Reading the interface of a minibinder and a staphylococcal toxin domain

A lone tyrosine stood out among the lysines, arginines and histidines of the binding site. It lay on a helix of the target, the bacterial toxin 50 domain-containing protein of Staphylococcus pseudintermedius, and the binder was a helical, 92-residue miniprotein. All structures were models, and computation, not measurement, decided whether a change helped, hurt or maintained binding.

Target sequence: MKNNKGIKVELNPNKQNRHQLGHKLYEDYKKKNLQKGLPIPSYTELDNNELNSFIQQKTGSGRLIASDTGEWRNKEVIDFGKDIGKVNINGKFITTKWGIVHYSKTGTHVIPKKED

Starting binder: QEDDEDDLEDQVEDMLDEFEQVVESSEKAKEFLFAFLDQIAEMLGVKEDIAKRIKKEFEKEIEEGGKNMKIEDAIKILRKILKKAIKAKKKQ

This is the structural model for those sequences.
Amino acid sequence: MKNNKGIKVELNPNKQNRHQLGHKLYEDYKKKNLQKGLPIPSYTELDNNELNSFIQQKTGSGRLIASDTGEWRNKEVIDFGKDIGKVNINGKFITTKWGIVHYSKTGTHVIPKKED
Amino acid sequence: QEDDEDDLEDQVEDMLDEFEQVVESSEKAKEFLFAFLDQIAEMLGVKEDIAKRIKKEFEKEIEEGGKNMKIEDAIKILRKILKKAIKAKKKQ
């Protein structure tokens, strides 16, 4: 599996904060999207400690995202079982319990995902 | 603090995953794909000639795929182009 050496499962707040409603990093991301005419990004509403707790509990339980050649892309789709935030579908924000967990050497973070 | 998170590939994949979900129609999606590529090239800080080459290459591949290209296929092409942009950034 690609990049599983040294992968840290603990949530990385600096990466997660780019996706947290109301955080400066998210507001910067949103502003840049709007300047280019891109949609407002999805966001998490569940705080980092709770997200981290659910990641620890559910890691490995979801659907692994792989490339066309079958290589794992360090992403896992997880049903958190609890509302974690909102996803923007064609301008409409839909509450979701689903997320894409990104794995890396410096920790994890989660992006809200529409229900599978 | 944002600078210490500069796994450029990770940020690009974040934005691609986000983008893929927020686009509904193929016509609107194609407009957003070009705006998205422009934003990523700007974020990466690639030189102007490289940015133009990457955009032209993407335009060519989209055109070759025809009018019936699915958004999924366009995103695969975009992902390939963005990997080239990241490699070019690392070399400049």

At the outset, the binder's acidic first helix ran past that tyrosine, Tyr29, and met the target's Lys15, Arg18 and Lys75. Its second helix covered the target's Leu38 and Pro39. Each mutant carried replacements in the binder and was compared with the current lead, the best design up to that point, beginning with the starting sequence.

Asp10Glu, in the first helix, was neither a better nor a poorer predicted binder. The longer acid kept the salt bridge to the target's Lys15 and also packed against it, while the binder's Lys76 lost its bridge to the target's Asp68. The replacement was not kept.

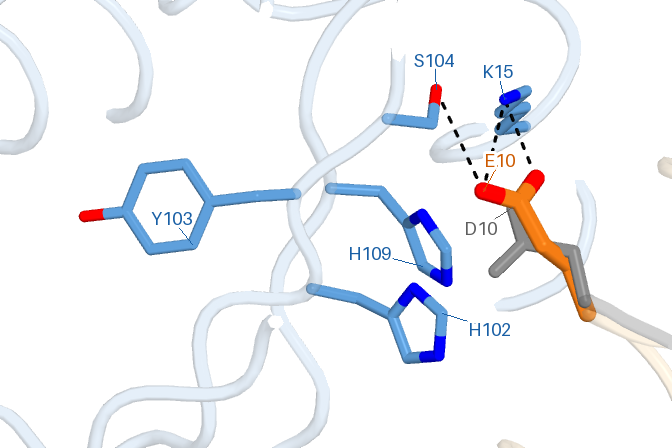
Asp10Glu near the target's Lys15, His102 and Ser104, with the old side chain gray, the new one orange and target residues blue. Here and below, any dashes link polar atoms that lie close in one sampled model; the text goes by what most predictions agree on, which may be fewer bonds.

Glu5Gln was computed to be neutral. Neither residue at this position, near the start of the first helix, made steady contact with the target, which probably explained why the charge was dispensable.

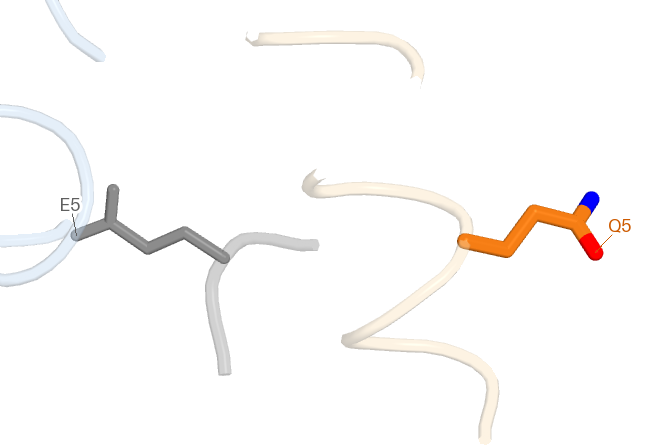
Glu5Gln, with the old binder laid onto the new pose and no target residue near enough to draw.

With Lys76Arg, in the fourth helix, predicted binding was essentially unchanged. Arginine formed the same salt bridge to the target's Asp68 as lysine had, so either positive group appeared to serve.

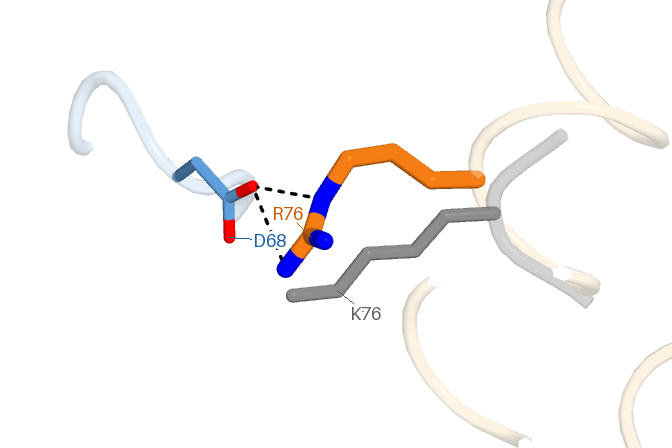
Lys76Arg beside the target's Asp68.

Glu18Asp was expected to bind about as well as the current lead. From the first helix, glutamate had packed against the target's Pro41 and Ser42 and hydrogen-bonded to the serine. The shorter aspartate gave these up for a hydrogen bond to Tyr29, apparently an even trade.

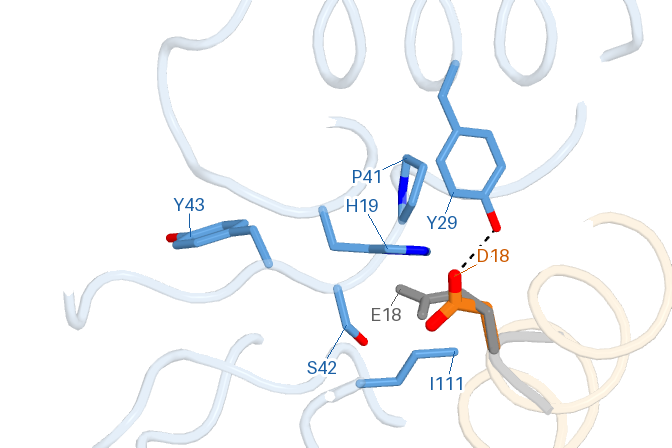
Glu18Asp among the target's Tyr29, Pro41, Ser42 and Ile111.

Val22Ala, at the end of the first helix, was a far better predicted binder. Alanine no longer packed against the target's Asn88, but kept valine's contact with Pro39 and its backbone-to-backbone hydrogen bond to Asn90. Elsewhere, the binder's Asp7 gained a salt bridge to the target's Arg18, and Glu18 moved its hydrogen bonding from the target's Ser42 to Tyr29. Removing a branched side chain may have let the helix settle more comfortably. This mutant became the current lead.

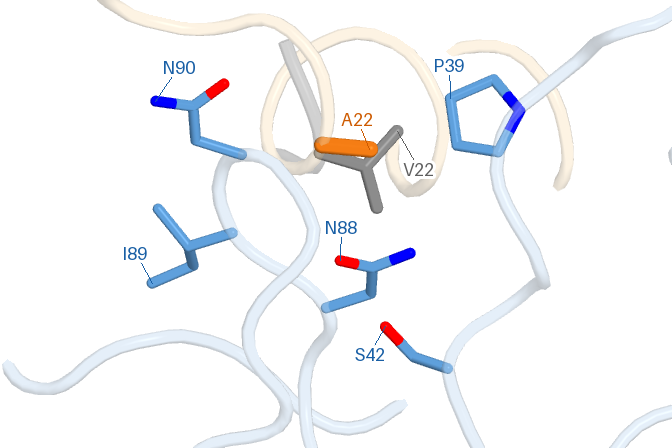
Val22Ala beside the target's Pro39, Asn88 and Asn90.

Ala22Ser was computed to be unfavorable. Serine still touched the target's Pro39, but the backbone hydrogen bond to Asn90 disappeared, and the binder's Glu18 swung back from the target's Tyr29 toward Ser42. Smallness alone was evidently insufficient: serine is more polar than alanine and less inclined to form a helix. Alanine stayed.

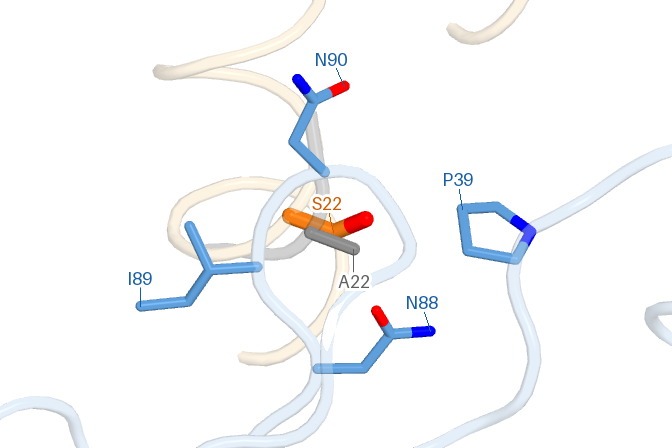
Ala22Ser with the target's Pro39, Asn88, Ile89 and Asn90.

Asp6Ser made no appreciable difference to predicted binding. In these models, neither side chain held a steady contact from this early turn of the first helix to the target, and aspartate remained.

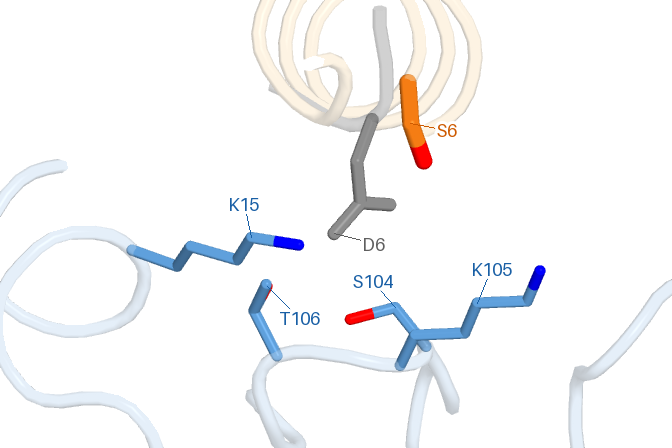
Asp6Ser near the target's Lys15, Lys105 and Thr106.

Met43Glu, in the second helix, was expected to be a stronger binder. Methionine had made no lasting contact, whereas glutamate formed a salt bridge with the target's Lys32, plausibly making use of an available positive charge. The first helix also adjusted: Asp6 now packed against the target's Lys105 and hydrogen-bonded to its backbone, and Asp7 exchanged the target's Arg18 for Lys15. The replacement joined Ala22 in the current lead.

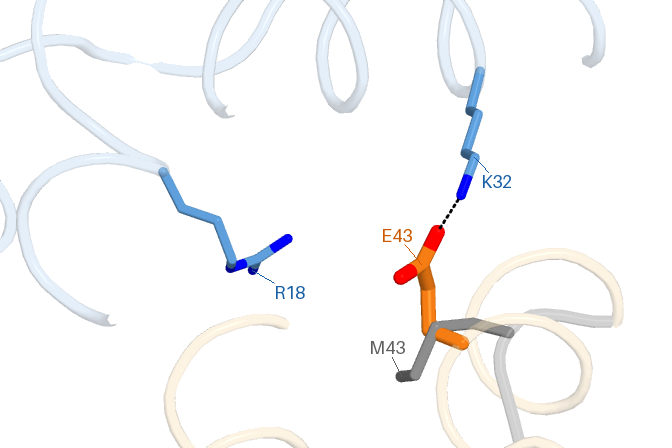
Met43Glu with the target's Lys32 and Arg18.

Asp10Glu and Phe19Leu, both in the first helix, together gave a poorer predicted binder. Glu10 retained the bridge to the target's Lys15 but lost aspartate's hydrogen bond to His102. Leu19 packed against the target's Pro39, where phenylalanine had only grazed Leu38. The binder's Asp6 and Asp7 also let go of the target's Lys105 and Lys15, respectively. Neither replacement could be blamed separately, and both were dropped.

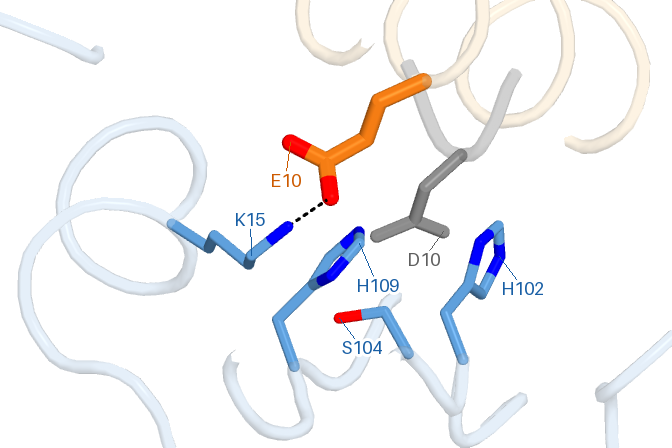
Asp10Glu with the target's Lys15, His102, Ser104 and His109.

Gln21Asp was expected to be a weaker binder. Near the end of the first helix, glutamine had packed against the target's Val87 and Lys113 and hydrogen-bonded to the backbone of Pro112 and Lys114. Aspartate gained a salt bridge to Lys113 but lost the Pro112 bond, and contacts of the binder's Asp6 and Asp7 lapsed too. This made chemical sense, since an amide can donate a hydrogen bond to a backbone carbonyl and a carboxylate cannot.

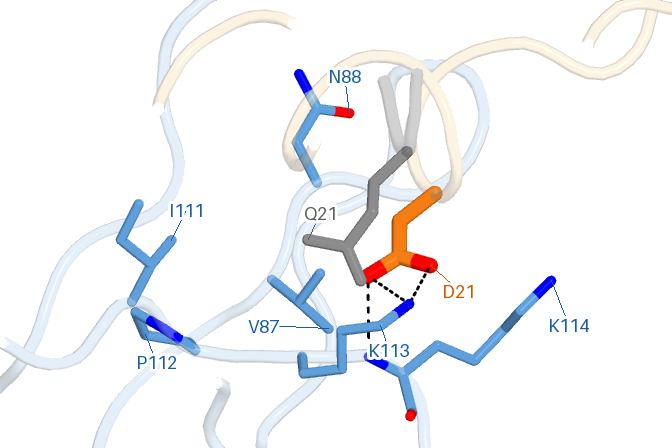
Gln21Asp beside the target's Val87, Pro112, Lys113 and Lys114.

The pair Asp7Ser and Ser26Met was computed to be strongly unfavorable. In the first helix, Asp7 had bridged to the target's Lys15 and hydrogen-bonded to Thr106, while Ser26, in the following loop, had made a backbone hydrogen bond with the target's Asn90. Neither new residue made steady contact. Attachments at both ends of the helix were thus lost, though their shares in the result could not be separated.

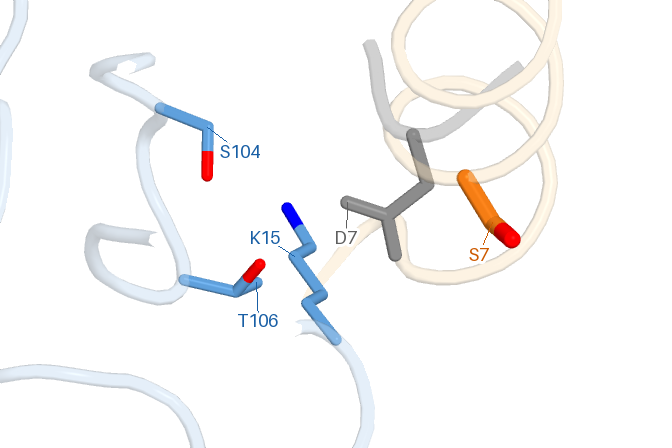
Asp7Ser near the target's Lys15, Ser104 and Thr106.

Glu18Ile combined with Glu24Lys was a better predicted binder. Glu18 had hydrogen-bonded to the target's His19 and Ser42; isoleucine instead packed against Tyr29, Pro41 and Ile111, largely nonpolar surfaces suited to a hydrocarbon side chain. In the loop, Lys24 had no steady partner, giving up glutamate's bridge to the target's Lys114. The binder's Ala22 added packing and a backbone hydrogen bond with the target's Asn88. The new hydrophobic packing was a plausible cause, but neither replacement was tested alone. Both entered the current lead.

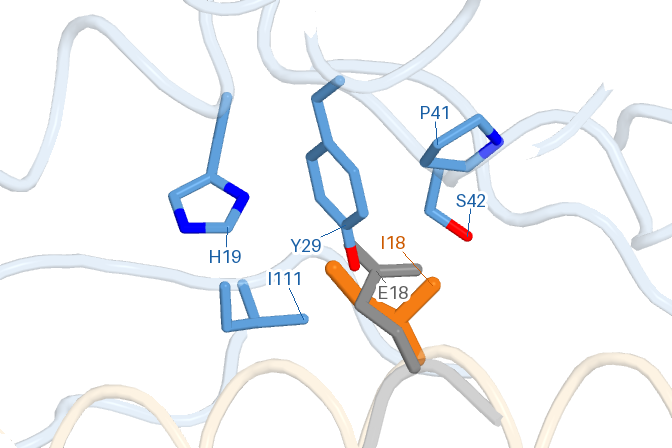
Glu18Ile among the target's His19, Tyr29, Pro41, Ser42 and Ile111.

Asp7Asn with Lys76Ile was expected to bind more weakly. Asparagine in the first helix lost the salt bridge to the target's Lys15 and the hydrogen bond to Thr106. Isoleucine in the fourth helix merely brushed the target's Asp68, which lysine had bridged. Each replacement removed a complementary charge, so either or both could have been responsible.

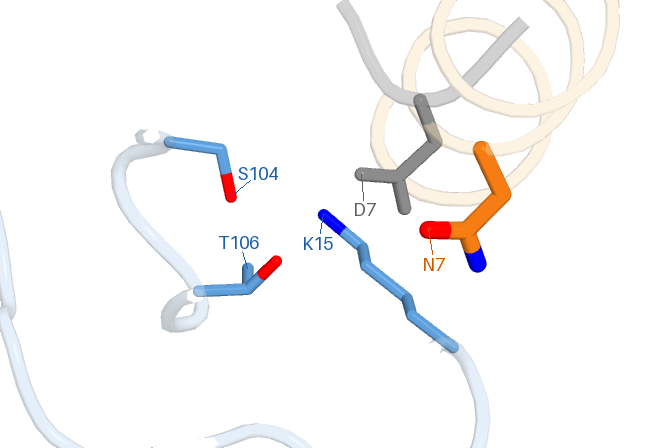
Asp7Asn with the target's Lys15, Ser104 and Thr106.

Asp10Glu, made alone on the current lead, was computed to be unfavorable. The bridge to the target's Lys15 survived, but the hydrogen bond moved from His102 to Ser104. The binder's Asp6 and Asp7 lost their hydrogen bonds to the target's Lys105 and Thr106. The extra length had been harmless in the starting design, which suggested that it mattered only once these neighboring contacts had formed.

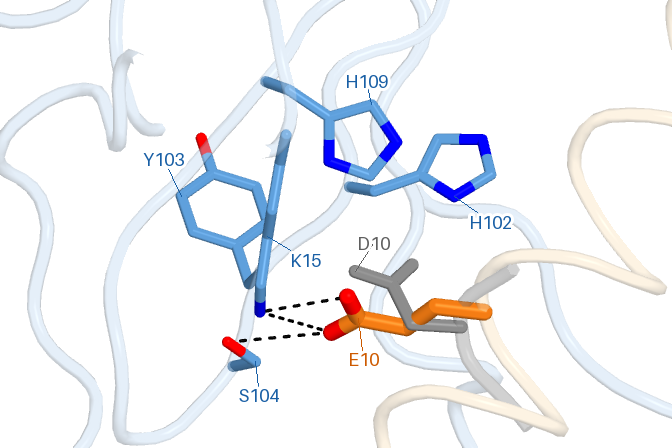
Asp10Glu beside the target's Lys15, His102, Ser104 and His109.

Gln21Asp, repeated on the current lead, was a poorer predicted binder. Aspartate kept contact with the target's Val87 and the Lys114 backbone, but lost both Pro112 and Lys113. Farther along the helix, the binder's Asp14 lost its bridge to the target's Arg18. The loss of the Pro112 bond in both backgrounds supported a need for glutamine's reach and hydrogen bond donor.

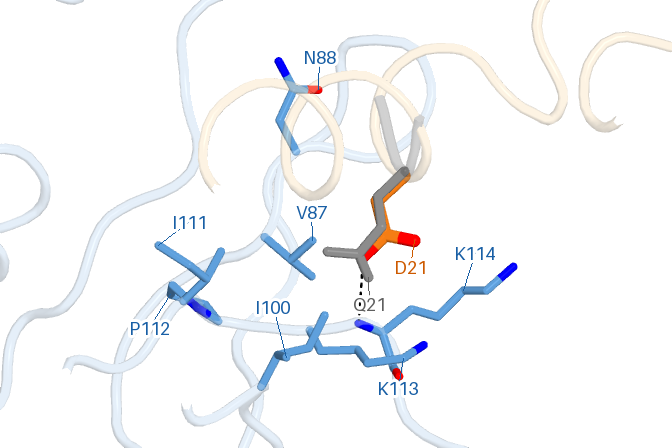
Gln21Asp with the target's Val87, Pro112, Lys113 and Lys114.

Phe32Tyr, in the second helix, left predicted binding about where it was. Both rings packed against the target's Leu38 and Pro39, and the added hydroxyl found no steady partner there. Phenylalanine was retained.

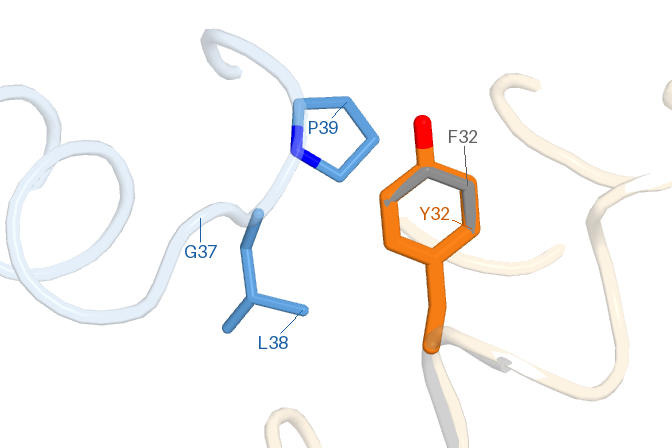
Phe32Tyr against the target's Gly37, Leu38 and Pro39.

Met15Gln was expected to be a much weaker binder. From the middle of the first helix, methionine had packed against the target's Tyr29. Glutamine did so too, and even added hydrogen bonds to Tyr29 and Asn33. However, the binder's Glu2 and Asp6 lost bonds to the target's Lys105, and Asp7 lost its bridge to Lys15. The tyrosine seemed to prefer a nonpolar neighbor, perhaps because an amide must shed bound water to lie against it.

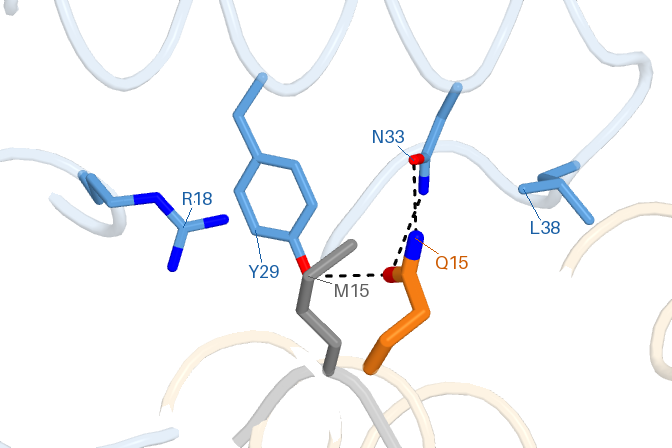
Met15Gln near the target's Arg18, Tyr29, Asn33 and Leu38.

Ser26Pro was a far poorer predicted binder. This loop serine had only lightly touched the target's Asn90, and proline made no steady contact, so local contacts hardly explained so large a change. Proline restricts the backbone and may have altered how the helices sat, since the distant Glu2, Asp6 and Asp7 of the binder all lost bonds to the target.

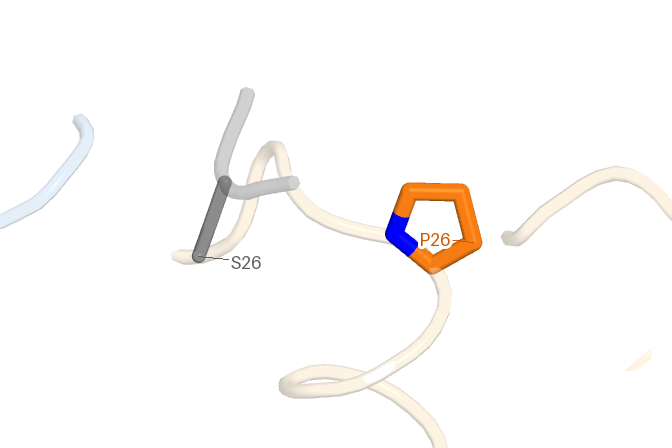
Ser26Pro, with the old binder superimposed on the new pose and no target residue close enough to show.

Gln21Asp together with Phe32Tyr was computed to be unfavorable. Tyrosine preserved the packing on the target's Leu38 and Pro39, while aspartate again lost Pro112 and Lys113. Each replacement had been tried singly on this lead, and only Gln21Asp had been unfavorable, making it the likely cause.

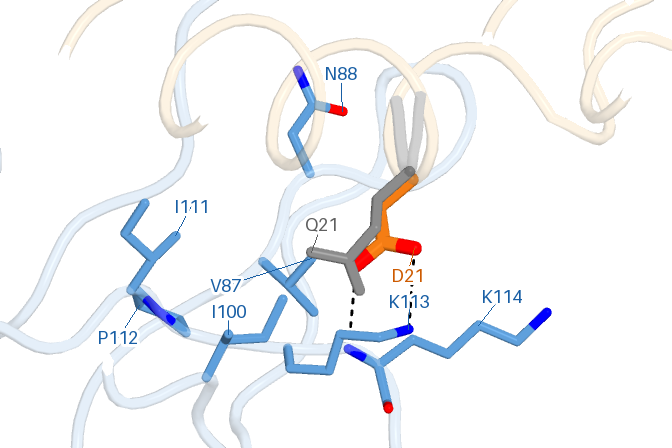
Gln21Asp among the target's Val87, Ile100, Pro112 and Lys114.

The best design overall carried Glu18Ile, Val22Ala, Glu24Lys and Met43Glu. It was a far better predicted binder than the starting design, and its interface was modelled with confidence.

Final binder: QEDDEDDLEDQVEDMLDIFEQAVKSSEKAKEFLFAFLDQIAEELGVKEDIAKRIKKEFEKEIEEGGKNMKIEDAIKILRKILKKAIKAKKKQ

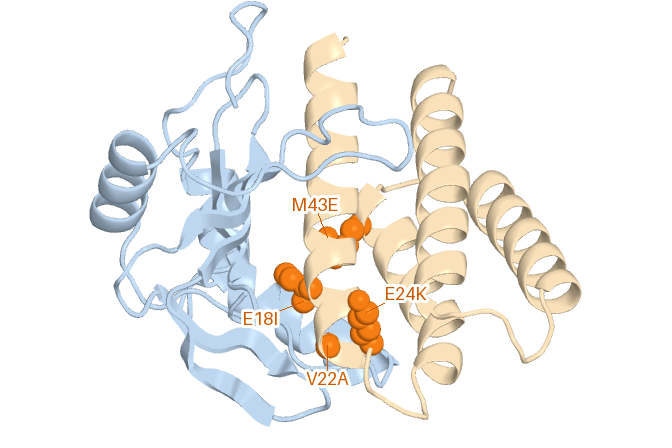
The final complex, with the target pale blue, the binder pale orange and the side chains that differ from the start as orange spheres.

Taken together, the predictions favored a binder that met the target's positive charges with acids and its Tyr29 with nonpolar side chains. Aspartates at binder positions 7 and 10 engaged the target's Lys15, and glutamate at 43 reached Lys32. The binder's Glu13, Asp14 and Asp17 paired with the target's Lys75 and Arg18, although they were never varied. Against the target's tyrosine, methionine was preferred at 15, and isoleucine at 18 was favored in company with Lys24. Position 21 called for glutamine to reach the target's backbone, and 22 for alanine, small and nonpolar, beside Pro39. Either aromatic ring served at 32, and either lysine or arginine at 76.

The predictions argued against glutamine at binder position 15, aspartate at 21, valine or serine at 22, proline at 26 and, in the improved design, glutamate at 10. Less certainly, since the evidence came from paired replacements, they discouraged removing the charges at 7 and 76. A new hydrogen bond or salt bridge did not by itself ensure better predicted binding, and most of the later unfavorable mutants also loosened the hold of the binder's first helix on the target's Lys105.